# Mutating a minibinder against an RNA-binding S4 domain protein

The target is an RNA-binding S4 domain protein from Pseudomonadota.

Target sequence: MTASDEQRLDKWLWHARFVKSRSLAAKLIEEGCIRVNRQRVVKAATCIKCGDVLTASLFGDVRVIEIRGIGERRGPPDEAAALYCERLGSPPSTSRNGEGGESDA

Starting binder sequence: GPEEEPPLNSPEGIRYFIRAERKAALFKRLARRARRRGFRREVRRLERRFRRAKRLARRGMVRRALREIERLIREVMAL

Computed backbone of the complex, before any changes:
Amino acid sequence: MTASDEQRLDKWLWHARFVKSRSLAAKLIEEGCIRVNRQRVVKAATCIKCGDVLTASLFGDVRVIEIRGIGERRGPPDEAAALYCERLGSPPSTSRNGEGGESDA
Amino acid sequence: GPEEEPPLNSPEGIRYFIRAERKAALFKRLARRARRRGFRREVRRLERRFRRAKRLARRGMVRRALREIERLIREVMAL
């Protein structure tokens, strides 16, 4: 028996607590805010798997994350954080001037 | 006002959040242009207010965040 090793991107974003609702995840994908392995995706049902790299651009902040797990639920923050590993996600060509710091909220 | 913030799991809340994101992207482009035109001090002040607006949006205060970002757009365009 084979278990699925893929999951819909909108569901994954919600499980990983990247967004507060699955509907918001779907809309962000449809608006072109997410790239999977450098390719912009607009279908919320796009499937992803462990090892895929997501690039999310939201409010001018760029995050690059590697998918490390497929969750079965939207669990507590510690469980959600284990689903990915954040890479050095920056817009290096535009941020290298040292202009203004960004703080995470 | 802020007491009437739609929930983020509602269609209305989602629409406000997405509109705020698009306006935020516009502000960032305009701010970069204004910075290149020499308005570094002015842009720095606007960017501090923009960070607060982003925090409001992340907390679900999407109507308030949108209004703040629209004001920031008008101010940066006036430079």
């Amino acid at each position: 028996m084979t278990a699925s090793d893929e999951q819909r991107l909108d569901k994954w974003l919600w499980h990983a607590r990247f967004v507060k609702s699955r509907s918001l995840a779907a809309k962000l994908i449809e608006e072109g805010c997410i790239r999977v392995n450098r390719q912009r995706v607009v279908k919320a049902a796009t499937c992803i798997k462990c090892g895929d790299v997501l690039t999310a651009s939201l409010f001018g902040d760029v995050r690059v994350i590697e998918i490390r797990g497929i969750g079965e639920r939207r669990g507590p923050p510690d469980e959600a954080a284990a689903l990915y590993c954040e890479r050095l996600g920056s817009p290096p060509s535009t941020s290298r001037n040292g202009e203004g710091g960004e703080s995470d909220a | 006002g802020p007491e009437e913030e739609p929930p983020l799991n509602s269609p209305e809340g989602i629409r406000y959040f997405i509109r705020a994101e698009r306006k935020a992207a516009l502000f960032k482009r305009l701010a970069r242009r204004a910075r290149r035109r020499g308005f570094r001090r002015e842009v720095r002040r606007l960017e501090r207010r923009f960070r607060r607006a982003k925090r409001l949006a992340r907390r679900g205060m999407v109507r308030r965040a949108l209004r703040e970002i629209e004001r920031l757009i008008r101010e940066v365009m006036a430079l």

Every structure here is computed rather than measured, and every verdict on binding is a prediction drawn from a modelled interface.

## I18K

Let's talk about I18K, which is predicted to hurt binding. In the starting design, our first baseline, I18 on the binder's first helix lies against target K27, L28 and E31. The mutant cannot be placed reliably. Lysine could in principle pair with the glutamate, but that probably does not repay the loss of a branched hydrocarbon against the leucine.

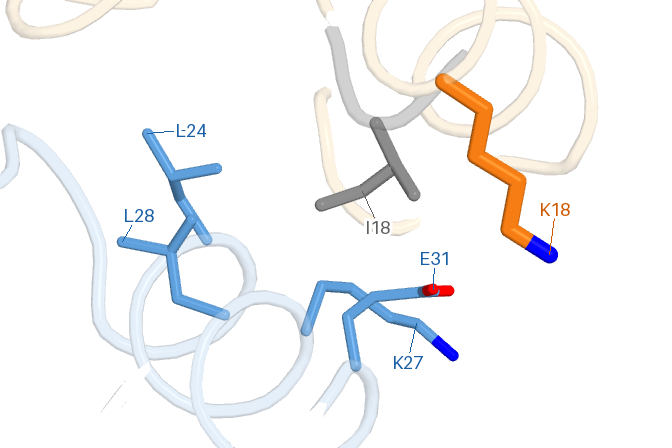
I18K beside target L24, K27, L28 and E31, with the old side chain gray, the new one orange and the target's residues blue. Dashes in these pictures mark polar contacts in a single prediction; the discussion ignores those that don't recur across predictions.

## N9D/A24F

The N9D/A24F mutant is one to drop, with weaker predicted binding. Binder N9, in a loop, only grazes target S21, while A24 on helix 1 rests against target F59. No convincing arrangement emerges for the mutant. A ring at 24 may crowd the interface, but the two mutations cannot be separated here.

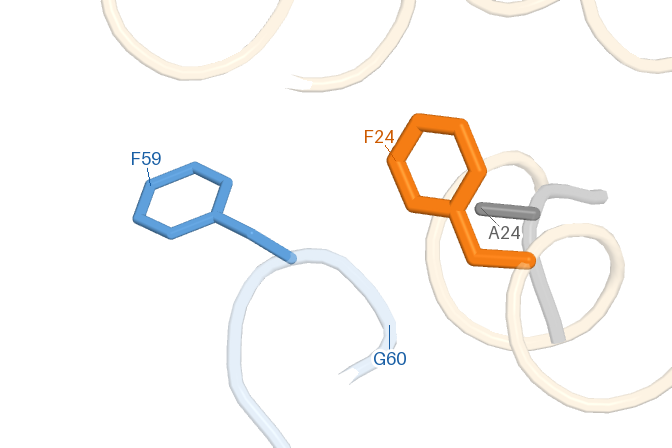
A24F with target F59 and G60.

## A20L/E21A

Where A20L/E21A is made, computed affinity slips. Both original helix 1 residues touch target F59, and E21 also hydrogen-bonds to its backbone and contacts target L58. The mutant's placement is uncertain. Alanine cannot make that side-chain hydrogen bond, and leucine adds bulk next door, so either could be responsible.

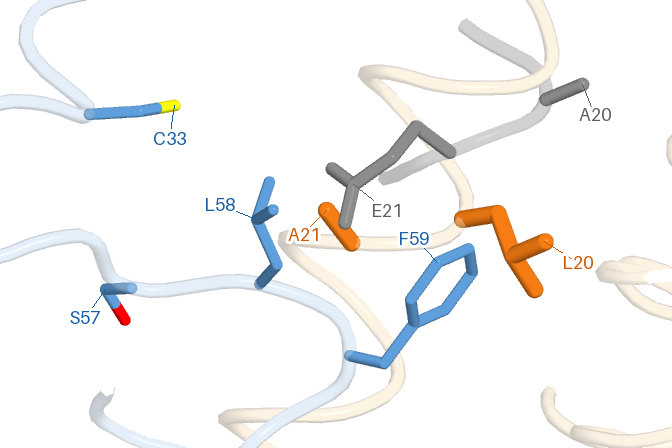
A20L and E21A near target C33, S57, L58 and F59.

## E21Q

Given E21Q, the binder will likely bind better, according to the prediction. Glutamine keeps the glutamate's contacts, reaches target C33 and adds a hydrogen bond to the backbone of target S57. An amide can donate as well as accept hydrogen bonds, and it is cheaper to bury than a charge, which plausibly suits this mix of backbone and nonpolar side chains. This mutant becomes the baseline.

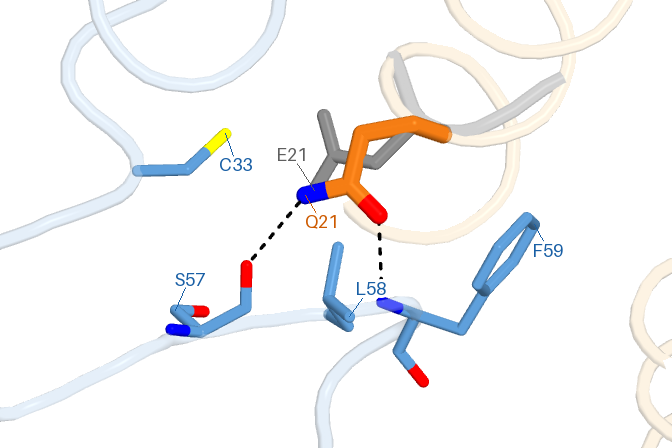
E21Q with target C33, S57, L58 and F59.

## Q21R

Once Q21R is introduced, predicted binding becomes far weaker. Glutamine fits among target C33, L58 and F59 while bonding to the backbone, whereas the arginine mutant finds no dependable pose. I suspect the long, charged side chain cannot be accommodated there. Q21 stays.

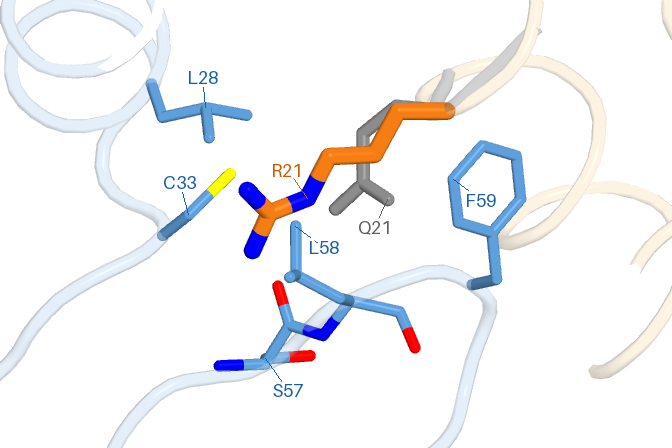
Q21R laid onto the earlier design's pose, with target L28, C33, S57, L58 and F59.

## A24Y

Now take A24Y, which hurts modelled binding. Tyrosine keeps alanine's contact with target F59 and extends to target G60, which binder K28 no longer touches. Binder K54 gains a hydrogen bond to the target F59 backbone, and binder R58 a salt bridge to target D61. Those gains do not explain the result, though both aromatic mutations at 24 hint that bulk is unwelcome.

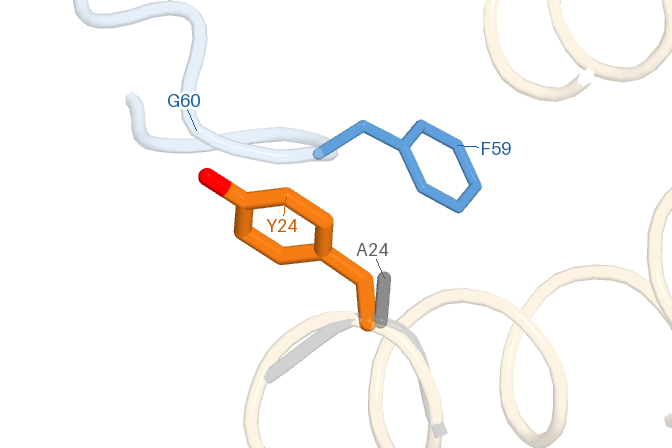
A24Y with target F59 and G60, the old binder laid onto the new pose.

## N9Y

The N9Y mutant is set aside, as it is expected to bind worse. Asparagine and tyrosine alike only brush target S21 from this binder loop. The ring picks up no real packing, and the contacts offer no reason for the decline.

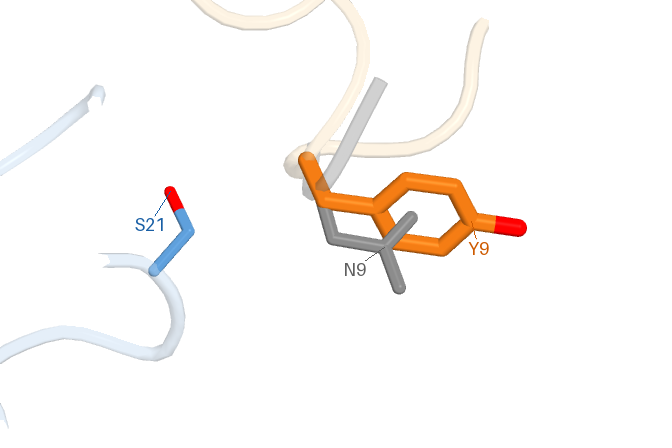
N9Y next to target S21.

## R58F

With R58F in place, predicted affinity climbs. R58, on binder helix 2, has a backbone hydrogen bond with target K20; phenylalanine instead settles against target L58, F59 and G100. Binder L8 now meets target L24, and binder F50 meets target F59, although binder Q21 lets go of target C33 and S57. Better burial of the hydrophobic patch seems to outweigh those losses, and the baseline is now E21Q/R58F.

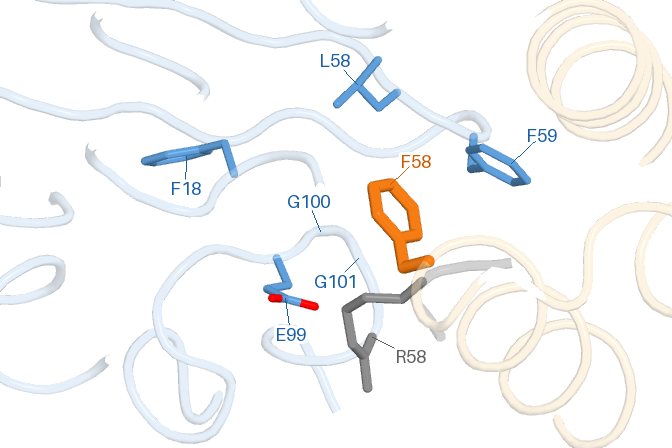
R58F with target F18, L58, F59 and E99 through G101, the old binder laid onto the new pose.

## M61Y

If the binder is given M61Y, it is expected to bind about the same. Neither side chain makes lasting contact with the target from this loop. Binder Q21 recovers its hydrogen bond to the target S57 backbone without evident benefit, and the baseline keeps M61.

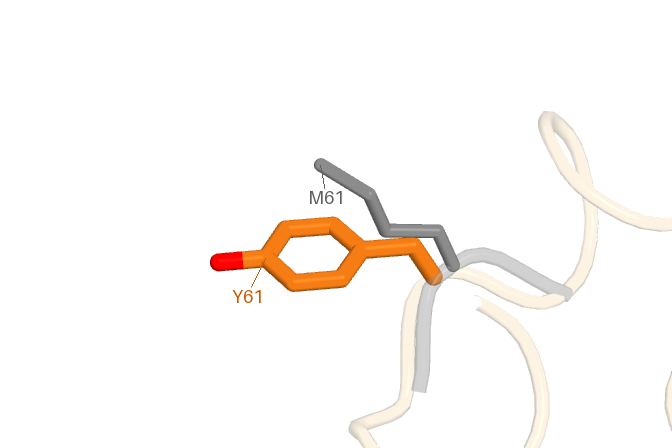
M61Y, with no target residue near enough to draw.

## F58K

Once F58K is introduced, the design becomes a weaker binder in the model. The ring's packing against target L58, F59 and G100 gives way to a glancing contact with target K20. The binder shifts: its L8 leaves target S21 and L24, and its F50 leaves target F59. Binder Q21 regains target C33 and S57, but that apparently cannot replace the hydrophobic packing.

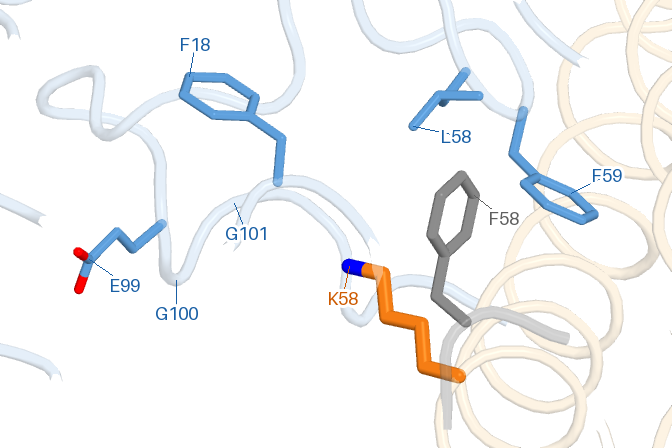
F58K among target F18, L58, F59 and E99 through G101.

## I69M

Consider I69M, which is computed to hurt binding. Both side chains reach target F59 from binder helix 3, but the mutant loses the backbone hydrogen bond between binder L8 and target S21. Perhaps the stiffer, branched isoleucine holds the binder in better register, though the link is indirect. I69 stays.

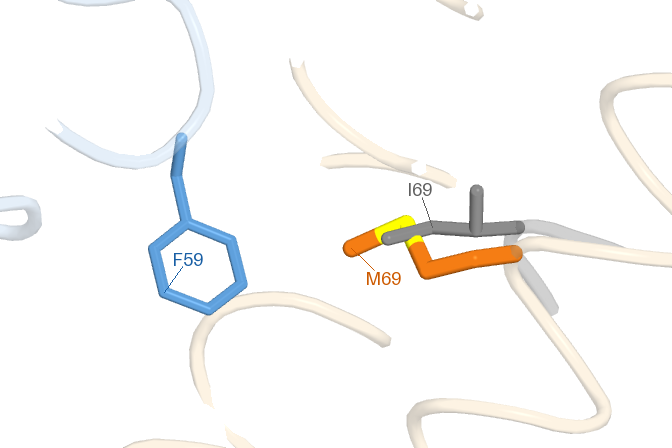
I69M beside target F59.

## Q21M

The Q21M mutant brings no real gain or loss in predicted binding. Methionine keeps glutamine's packing against target L58 and F59 and adds target L28 and C33, while binder I18 loses its contact with target L28. The site seems to accept a neutral side chain of about this length, polar or not. The baseline retains Q21.

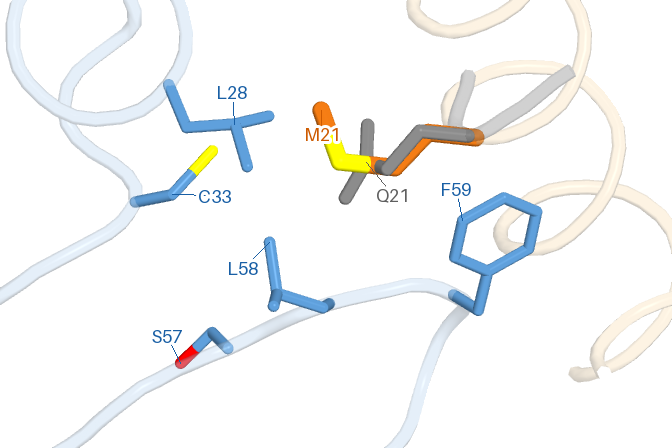
Q21M with target L28, C33, S57, L58 and F59.

## K23R/F50W

Where K23R/F50W is made, modelled affinity rises. Binder position 23, on helix 1, has no persistent target contact as either lysine or arginine. On helix 2, tryptophan keeps phenylalanine's contact with target F59 and extends to target D61. The broader ring is the visible change, but neither mutation is tested alone, so the credit goes to the pair. Both join the baseline.

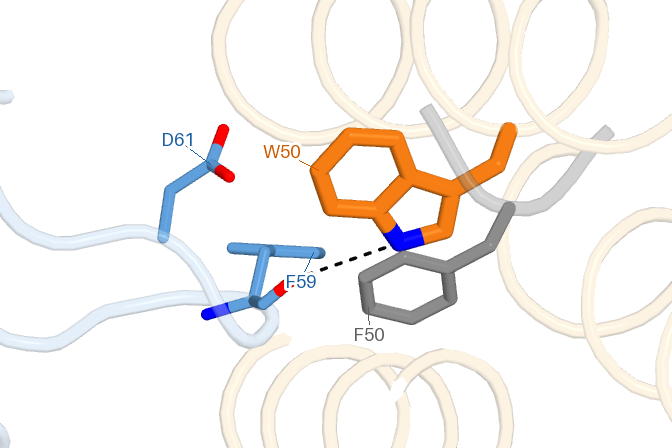
F50W with target F59 and D61.

## Q21M/F58R

Given Q21M/F58R, the binder is expected to bind worse. Methionine again spreads to target L28 and C33, but gives up the hydrogen bond to the target F59 backbone. Arginine keeps target F59 and loses target L58.

The binder also moves. Its K28 gains bonds to the target G60 backbone and target D61, while its L8 leaves target L24 and its A20 and W50 leave target F59. Since Q21M alone is neutral on the earlier baseline, I suspect the missing ring, though this pair does not prove it.

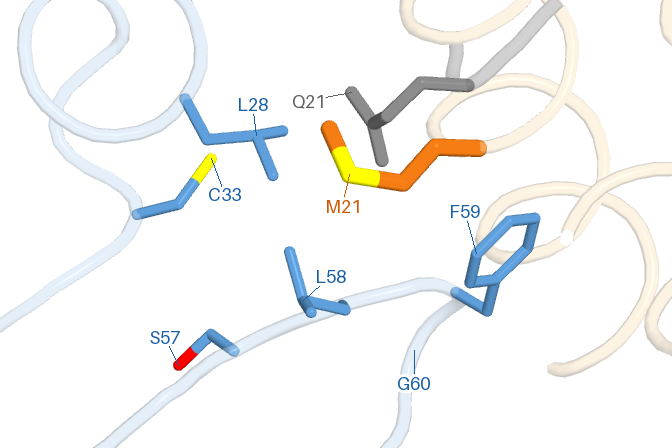
Q21M near target L28, C33 and S57 through G60.

## R59A

Once R59A is introduced, predicted binding is neither tighter nor weaker. This binder helix 2 position keeps its backbone hydrogen bond with target K20 as either residue, which suggests the side chain contributes little. The mutation is not carried forward.

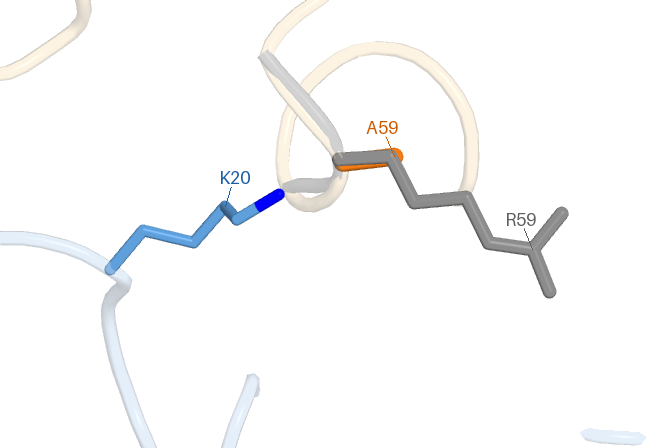
R59A beside target K20, the old binder laid onto the new pose.

## A57I

Let's turn to A57I, which hurts predicted binding badly. Like alanine, isoleucine contacts target F59 from helix 2, but the binder is displaced. Its Q21 gains target L28, C33 and S57, while its L8 loses target K20 and S21 and its I14 loses target S23. My reading is that the branched side chain acts as a wedge where only a small one fits.

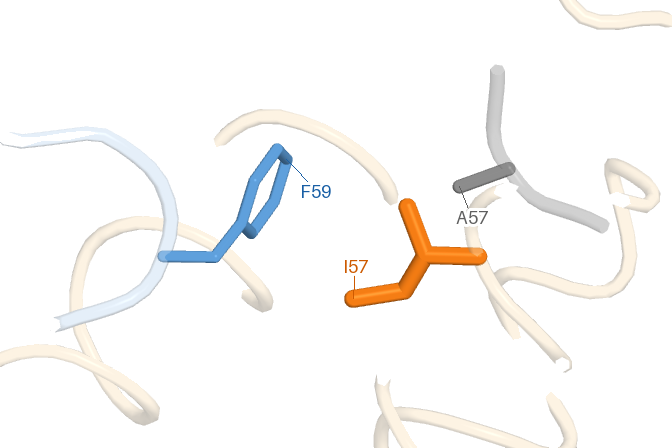
A57I next to target F59.

## A24G

The A24G mutant is a keeper, predicted to bind better. Glycine hardly reaches target F59, which alanine rests against, and binder A20 loses that contact too. In exchange, binder K28 forms a salt bridge with target D61 and binder F58 reaches target G101. Glycine usually costs helix stability, but removing the methyl may let the target loop seat better, consistent with the poorer predictions for large residues here. A24G enters the baseline.

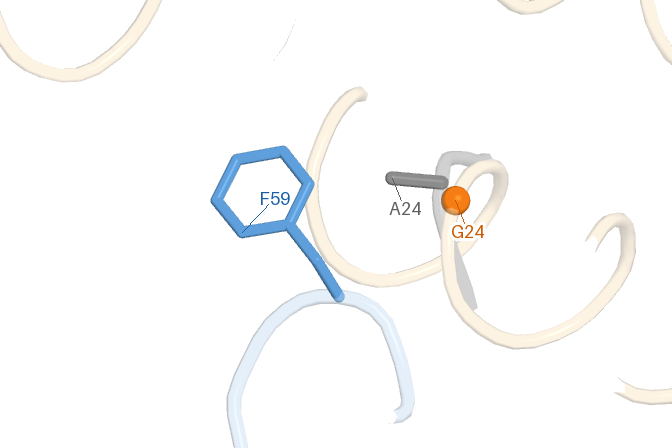
A24G beside target F59.

## F58N

Where F58N is made, computed affinity falls. Phenylalanine covers target L58, F59, G100 and G101, whereas asparagine merely skims target K20 and F59. As with lysine, a polar side chain appears to be a poor substitute for a broad nonpolar face. The binder keeps F58.

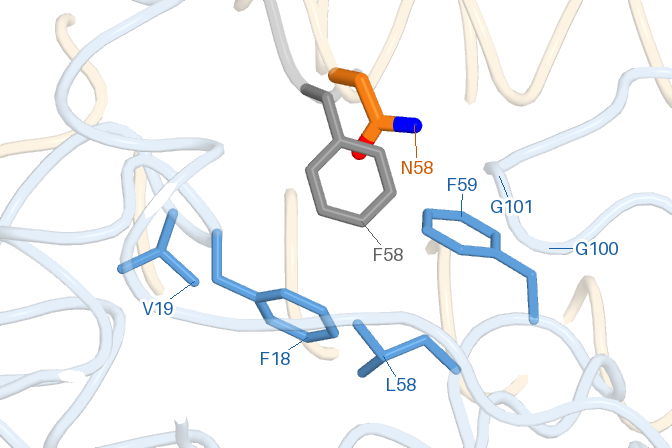
F58N with target F18, V19, L58, F59, G100 and G101.

## F17V

If the binder is given F17V, it is predicted to bind far worse. On helix 1, F17 bridges L24 and L28 of the target's helix and F59 of its loop. With valine, no trustworthy complex emerges, probably because the side chain is too short to span those surfaces. F17 stays.

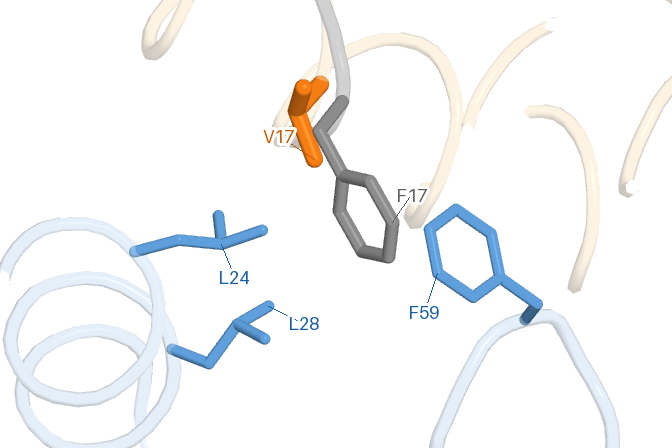
F17V with target L24, L28 and F59.

## E21Q/K23R/A24G/F50W/R58F

The best design overall carries these mutations. Its interface is modelled with confidence, and its predicted binding is far better than that of the starting design.

Final binder sequence: GPEEEPPLNSPEGIRYFIRAQRRGALFKRLARRARRRGFRREVRRLERRWRRAKRLAFRGMVRRALREIERLIREVMAL

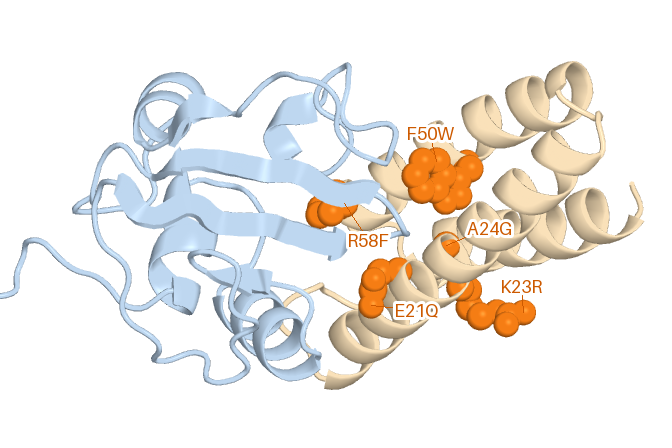
The whole final complex, with the target pale blue, the binder pale orange and the side chains that differ from the start as orange spheres.

## What this target wants from a binder

The predictions favor a binder that surrounds target F59, here with its F17, Q21, W50, K54, A57, F58 and I69. Binder L8, I14, F17 and I18 cover the target helix around L24, K27 and L28. Basic residues meet the target's acids: binder R22 pairs with target E31, binder K28 with target D61, and binder K54 with target D61 and E99.

On the binder, the favored side chains are aromatic at 17 and 58, isoleucine at 18 and 69, and neutral and medium-length at 21, where glutamine and methionine do about equally well. Small residues do best beside the target loop, with glycine at 24 and alanine at 57. W50 and R23 are supported only as a pair, and the mutations tried at 59 and 61 make little difference.

The predictions argue against lysine at binder position 18, charge at 21, polar residues at 58, a short side chain at 17 and bulk at 24 or 57, even when that bulk brings new contacts.